The target is an antibiotic biosynthesis monooxygenase from Hyphomicrobiales.

Target sequence: MIVSLIATLMAHPETREELFRLLVDQVGPTRAEHGCIDYNLHIDASDPCVFVFYENWESQADLDAHMKMPHLEPLLSQIDRLLAKPIEMWRLQPAELAATG

Starting nanobody, numbered sequentially rather than by an antibody scheme: DVQLVESGGGLVQPGGSLRLSCAASGFTFSSYWHGWFRQAPGKEREFIGTISHRGNIKWYAVSEKGRFTISRDNSKNTLYLQMNSLRPEDTAVYYCARLPDFINEDAVDYWGQGTLVTVSS

This is the structural model for those sequences.
């Protein structure tokens, strides 16, 4: 079953550029992982310190494996310093659409 | 022996708030992810959310977005669930869980005994 999620990361103003570089650097390697369908980085339209990933994975097992990948280590090893608050991830499910679609 | 003991359940009115606690013992609490799940009468157990071993990553079911907050205090070996804006459909037994990985009900390796929350006039 496809796993869809939003992950939100908020930097401090002084760590914003460093966090952004680290997030950009993991996009390519993550998109190459088994089971990665979408891995799209966004910047909040009003707050440049807020970054949002929209992600789709073929399975929960693929997402679990992603969380253990070595290319995340530069980010994860520094995340307490870089972030103003914990990463928040939200599991999504398809909305039930009437016959429109 | 690994133990997870939930507390803080009880009767609360709709719109109210409640804070659940889960006291952990018999293992290194700070080395594991933990989570909250619930089971309403006649329903399957439902994922609420999980929190990483240091609390720097939180994962939530979208249905609880904005109403429930998971936190932990590793110095007290305690996991918390703050529940706000409670509704009658939140009535359930709430379970604390230990996980070796970040999220997956099938990956839970220890469950608490549960604490009953009743949301009713």
């Amino acid at each position: 079953m496809i796993v869809s999620l939003i992950a939100t990361l908020m930097a401090h103003p002084e760590t914003r550029e460093e966090l952004f570089r680290l997030l950009v650097d993991q996009v390519g390697p993550t998109r190459a992982e088994h089971g990665c369908i979408d891995y799209n980085l966004h910047i909040d339209a009003s707050d440049p310190c807020v970054f949002v990933f929209y992600e789709n994975w073929e399975s929960q097992a693929d997402l679990d494996a992603h969380m253990k990948m070595p290319h995340l280590e530069p980010l994860l090893s520094q995340i307490d310093r870089l972030l103003a608050k914990p990463i928040e991830m939200w599991r999504l499910q398809p909305a039930e659409l009437a016959a429109t679609g | 022996d690994v133990q997870l003991v939930e507390s803080g359940g009880g009767l609360v009115q709709p719109g109210g708030s409640l804070r659940l606690s889960c006291a952990a013992s018999g293992f290194t609490f700070s080395s594991y992810w933990h989570g909250w799940f619930r089971q309403a009468p006649g329903k399957e157990r439902e994922f609420i959310g999980t929190i990483s071993h240091r609390g720097n990553i939180k994962w939530y079911a979208v249905s609880e977005k904005g109403r429930f907050t998971i936190s932990r205090d590793n110095s007290k070996n305690t996991l918390y669930l703050q529940m706000n804006s409670l509704r009658p459909e939140d009535t359930a037994v709430y379970y604390c869980a230990r996980l070796p990985d970040f999220i997956n009900e099938d990956a839970v390796d220890y469950w608490g005994q549960g604490t009953l929350v009743t949301v009713s006039s």

The structures and binding effects here are all computed, so treat them as plausible guesses rather than measurements.

The first design makes the replacement R54→K in the nanobody's CDR2, and predicted affinity is about the same. Arginine and lysine both form a salt bridge with D80 on a target helix, so either way of presenting a positive charge seems to serve. The starting sequence remains the reference, meaning the best design so far, on which each new one is built and judged.

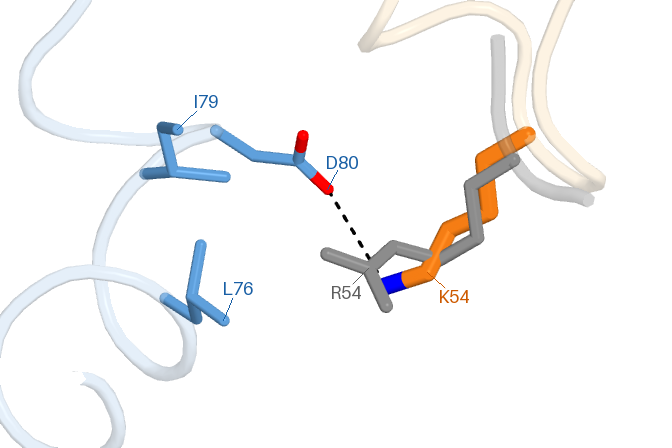
R54→K near target L76, I79 and D80, with the old side chain gray, the new one orange and target residues blue. Dashes in these pictures mark polar contacts in a single prediction; the text counts only contacts that most of the models share.

W59→I, also in CDR2, leaves predicted affinity essentially unchanged. The tryptophan lies against target L5, L63, M89 and R91, whereas isoleucine reaches only M89, and binder N56 also loses its hydrogen bond to target D80. The contacts don't explain why these losses cost so little, though a smaller hydrophobic group on M89 may be enough. The reference keeps W59.

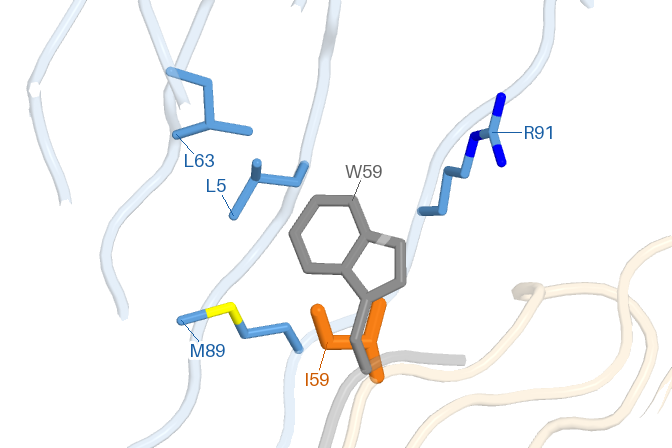
W59→I with target L5, L63, M89 and R91.

With K58→L in CDR2, predicted affinity is higher. Both residues make backbone hydrogen bonds to I87 and M89 on a target strand and rest against target P86, but leucine also packs against target E88. Its branched, nonpolar side chain probably covers the proline ring and the carbon portion of the glutamate better than a flexible lysine does. This design becomes the reference.

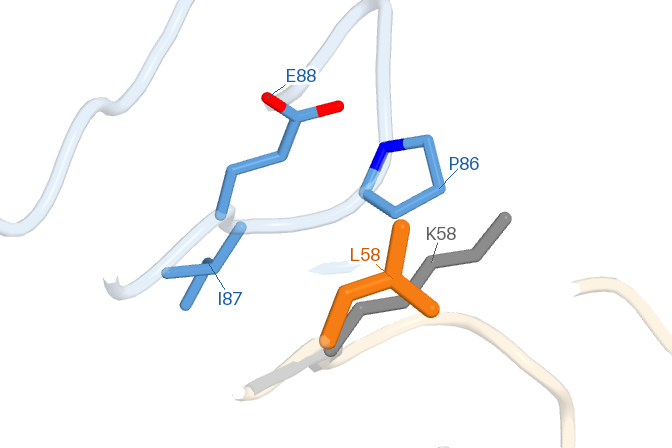
K58→L beside target P86, I87 and E88.

Combining G55→I and W59→D in CDR2 gives much lower predicted affinity. Binder G55 only grazes target P86, while I55 packs against target I87 and M89. D59 trades the tryptophan's broad packing for a salt bridge with target R91. The nanobody shifts, and although its F47 and R54 find new contacts, its L58 loses the packing on target P86 and E88 and the backbone bond to I87. Either added bulk at 55 or a charge on a largely hydrophobic patch could be disturbing the strand pairing, and neither replacement is kept.

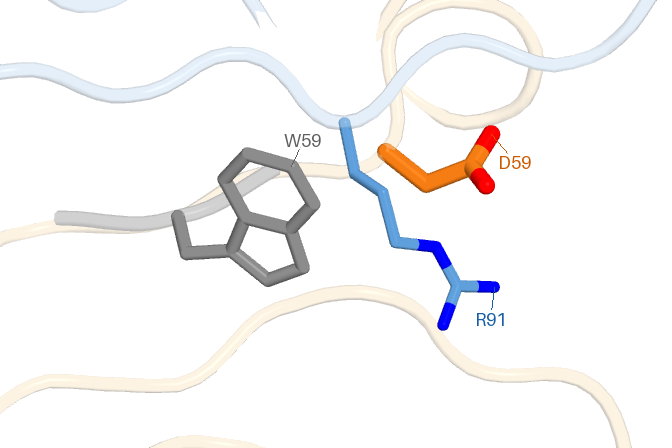
W59→D with target R91, the old binder laid onto the new pose.

In CDR3, D101→E lowers predicted affinity. The aspartate forms a salt bridge with target K68, but the longer glutamate instead sits near target D64, another negative charge. Binder Y60 gains packing on target E88, while binder V62 loses its contacts with target R91. The extra methylene seems to misplace the charge, and D101 stays.

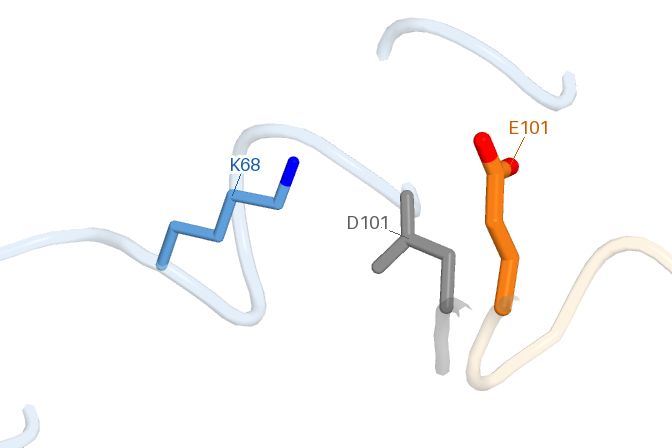
D101→E with target K68.

Predicted affinity is also lower for I103→F in CDR3. Isoleucine packs against L63 on a target helix, and phenylalanine touches both L63 and M67. The added contact doesn't account for the decline, but a rigid ring may fit this helix face less comfortably than an aliphatic chain. The reference is unchanged.

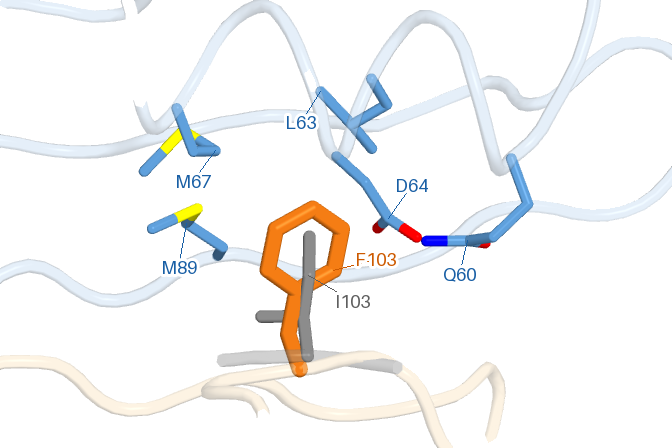
I103→F among target Q60, L63, D64, M67 and M89.

At the same position, I103→R comes out lower in predicted affinity. Arginine gives up the packing on target L63 and forms a salt bridge with target D64. Charged groups are costly to pull out of water, so the new pair plausibly fails to repay the lost hydrophobic contact. This replacement is dropped.

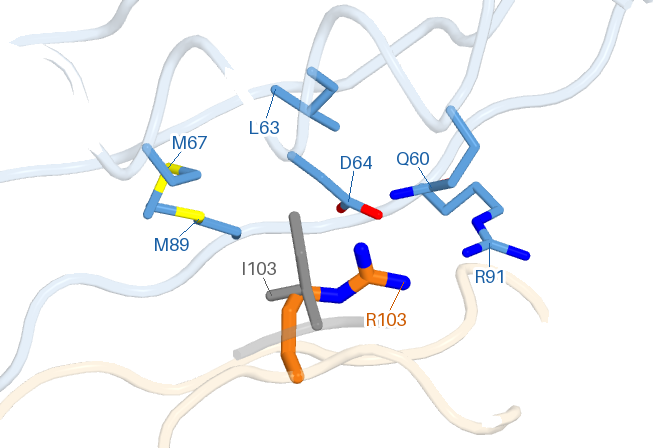
I103→R among target Q60, L63, D64, M67, M89 and R91.

One residue along in CDR3, N104→K makes predicted affinity much lower. The asparagine only brushes target D64, and the lysine makes similarly faint contact with target Q60 and D64, with no salt bridge. Such light contacts don't explain so large a drop. The reference keeps N104.

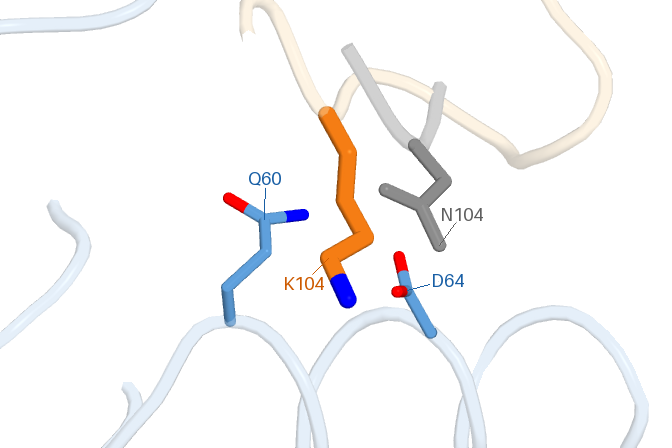
N104→K near target Q60 and D64.

The next design pairs W33→P in CDR1 with I103→L in CDR3, and its predicted affinity is higher. Neither residue at 33 has a steady contact with the target. L103 retains the isoleucine's packing on target L63, extends it to D64 and M67, and adds a backbone hydrogen bond to Q60. Binder I57 also settles against target I79 and I87, while binder F102 loses its packing on M67.

Leucine branches farther from the backbone than isoleucine, which may let it follow the helix surface without the bulk of a ring. The proline could be helping indirectly through loop shape, however, so neither replacement gets sole credit. Both enter the reference, alongside L58.

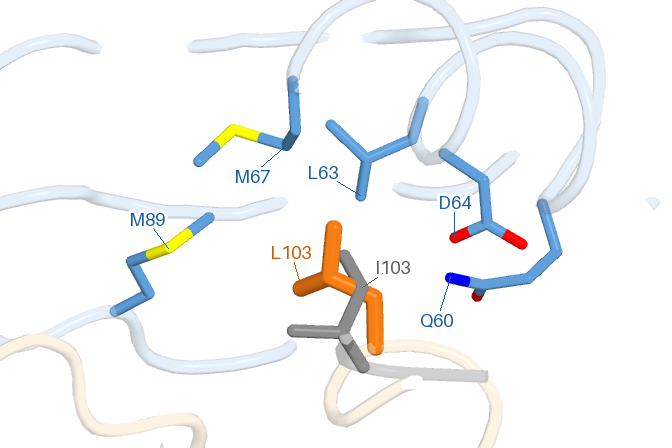
I103→L among target Q60, L63, D64, M67 and M89.

Back in CDR2, L58→F has lower predicted affinity than this reference. Phenylalanine packs against the same target residues, P86 and E88, and keeps the backbone bonds to I87 and M89. The contacts offer no explanation, though leucine's size may simply suit the spot better. L58 stays.

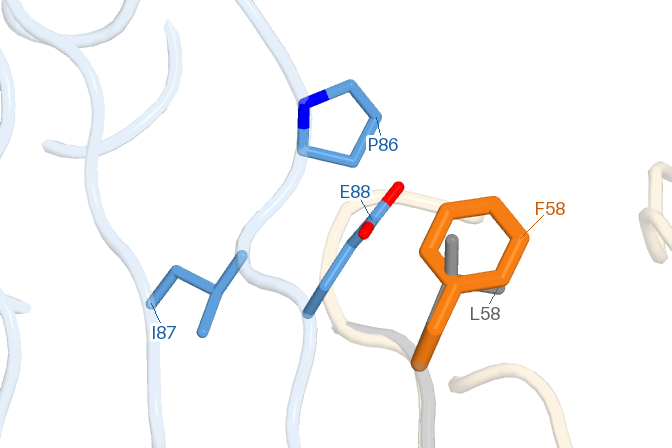
L58→F beside target P86, I87 and E88.

When L58→I is combined with F102→N in CDR3, predicted affinity is much lower. I58 keeps the backbone bonds and the packing on target P86 but loses target E88, which binder Y60 picks up. Binder position 102 goes from skimming target M67 and M89 to skimming D64. Binder I57 also comes off target I79, and binder L103 off target M67. Thinner packing in both loops may outweigh any relief from binder D101 moving away from target D64. The blame can't be divided between the replacements, and both are discarded.

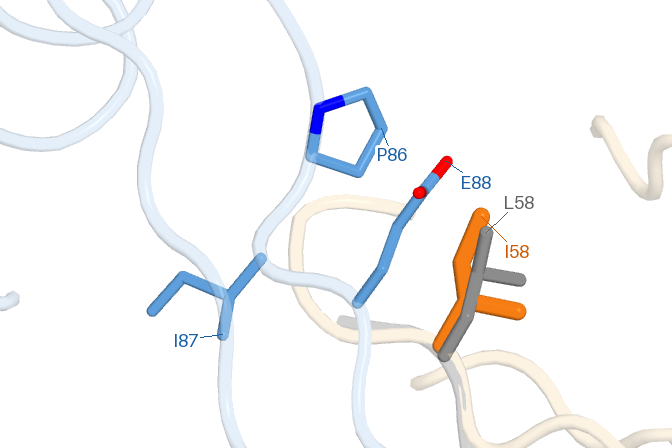
L58→I beside target P86, I87 and E88.

L58→W together with L103→F sends predicted affinity much lower. In the reference, these leucines cover target P86 and E88 at the strand and L63, D64 and M67 on the helix. With both replaced, the nanobody can't be placed reliably, so there are no new contacts to interpret. The result fits the earlier declines with a single aromatic replacement at either position, and the leucines remain.

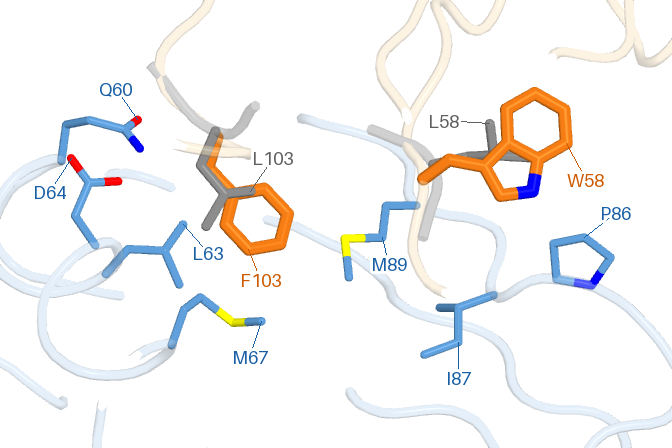
L103→F and L58→W with target Q60, L63, D64, M67, P86, I87 and M89.

For L58→F with L103→R, predicted affinity is again much lower. The leucines' well-defined contacts give way to an uncertain binding arrangement. Phenylalanine at 58 and arginine at 103 are each unfavorable alone in earlier designs, so together they probably weaken the strand and helix contacts at once. The reference stands.

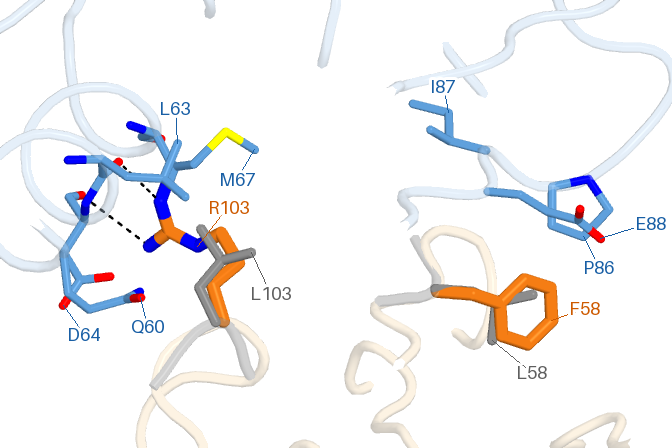
L103→R and L58→F with target Q60, L63, D64, M67, P86, I87 and E88.

A design with N56→D and W59→R, both in CDR2, has much lower predicted affinity. In the reference, binder N56 packs against target I79 and pairs its backbone with I87, while binder W59 covers target L5, M89 and R91. No trustworthy pose emerges for the variant. An aspartate near target D80 and an arginine near target R91 could each be repelled, but that is an inference from the old geometry. Neither is carried forward.

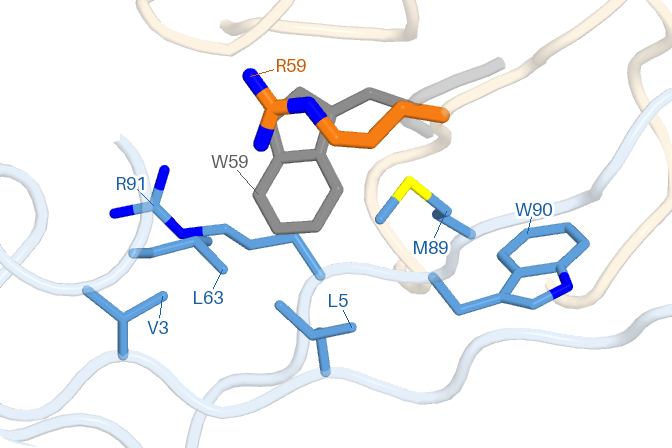
W59→R with target V3, L5, L63, M89, W90 and R91.

F102→L in CDR3 gives higher predicted affinity. The phenylalanine only grazes target M67 and M89, and leucine has no steady target contact at all. The gains appear elsewhere: binder D101 forms a salt bridge with target K68, binder N104 hydrogen-bonds to target D64, and binder W59 packs against target W90. Removing an underused ring presumably lets other residues settle into place. This design becomes the reference.

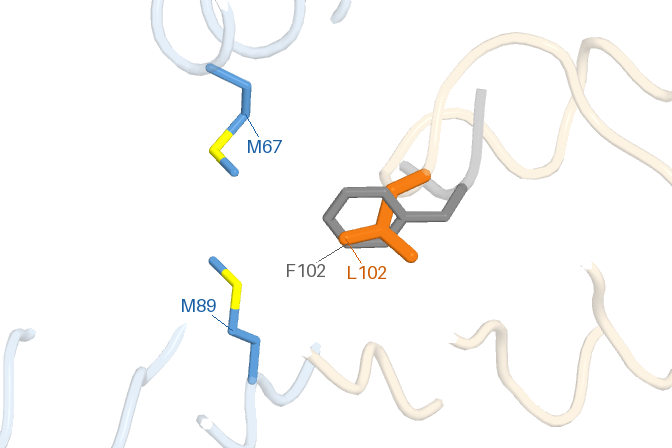
F102→L with target M67 and M89.

With N104→H, predicted affinity is lower. Histidine keeps the asparagine's hydrogen bond and packing with target D64 but loses target Q60. Binder D101 moves away from the like-charged D64 at the price of its salt bridge with target K68, and binder W59 comes off target W90. The larger side chain seems to unsettle the surrounding arrangement, so N104 stays.

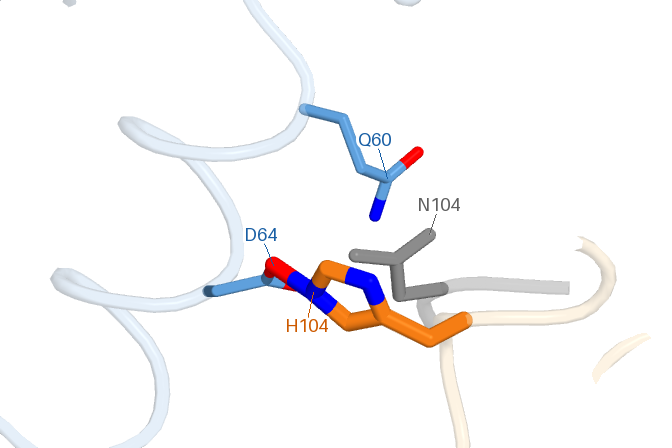
N104→H near target Q60 and D64.

The best design overall carries W33→P, K58→L, F102→L and I103→L. Its predicted affinity is much higher than the starting nanobody's, and its interface is modelled with confidence.

Final sequence: DVQLVESGGGLVQPGGSLRLSCAASGFTFSSYPHGWFRQAPGKEREFIGTISHRGNILWYAVSEKGRFTISRDNSKNTLYLQMNSLRPEDTAVYYCARLPDLLNEDAVDYWGQGTLVTVSS

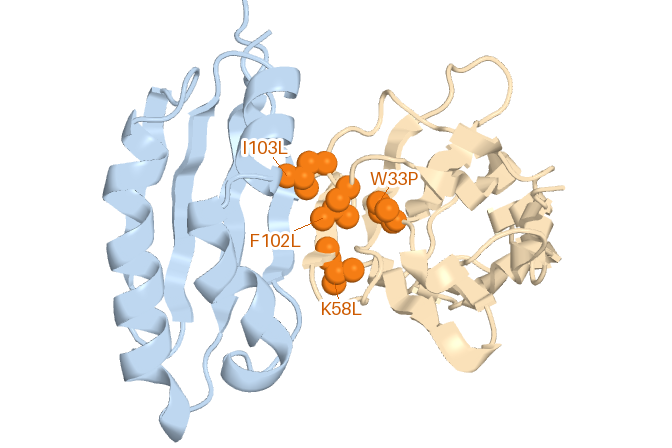
The whole final complex, with the target pale blue, the binder pale orange and side chains that differ from the start as orange spheres.

Against this target, the predictions favor a binder that pairs with the strand while covering the nearby helix. The backbones of binder N56, L58 and Y60 hydrogen-bond to target I87, M89 and R91, and framework residues Y60, V62 and K65 gather around target W90. Along that stretch, the favored side chains are a positive charge at 54 for target D80, leucine at 58 for target P86 and E88, and a hydrophobic group at 59, where tryptophan and isoleucine do about equally well. Binder I57 adds packing on target I79, I87 and M89.

On the helix, the predictions favor leucine at binder 103 against target L63 and M67, flanked by short polar residues: D101 for target K68, and N104 for target Q60 and D64. Binder E105 adds a salt bridge to target R91, and leucine is preferred to phenylalanine at 102 despite making no steady contact.

They argue against aromatic rings at binder 58 or 103, arginine at 103, and longer side chains at 101 or 104. Charges at 56 or 59, bulk at 55 and asparagine at 102 also look risky, although these appear only in paired replacements. Where a design trades hydrophobic packing for a new salt bridge at the replaced position, its predicted affinity is lower.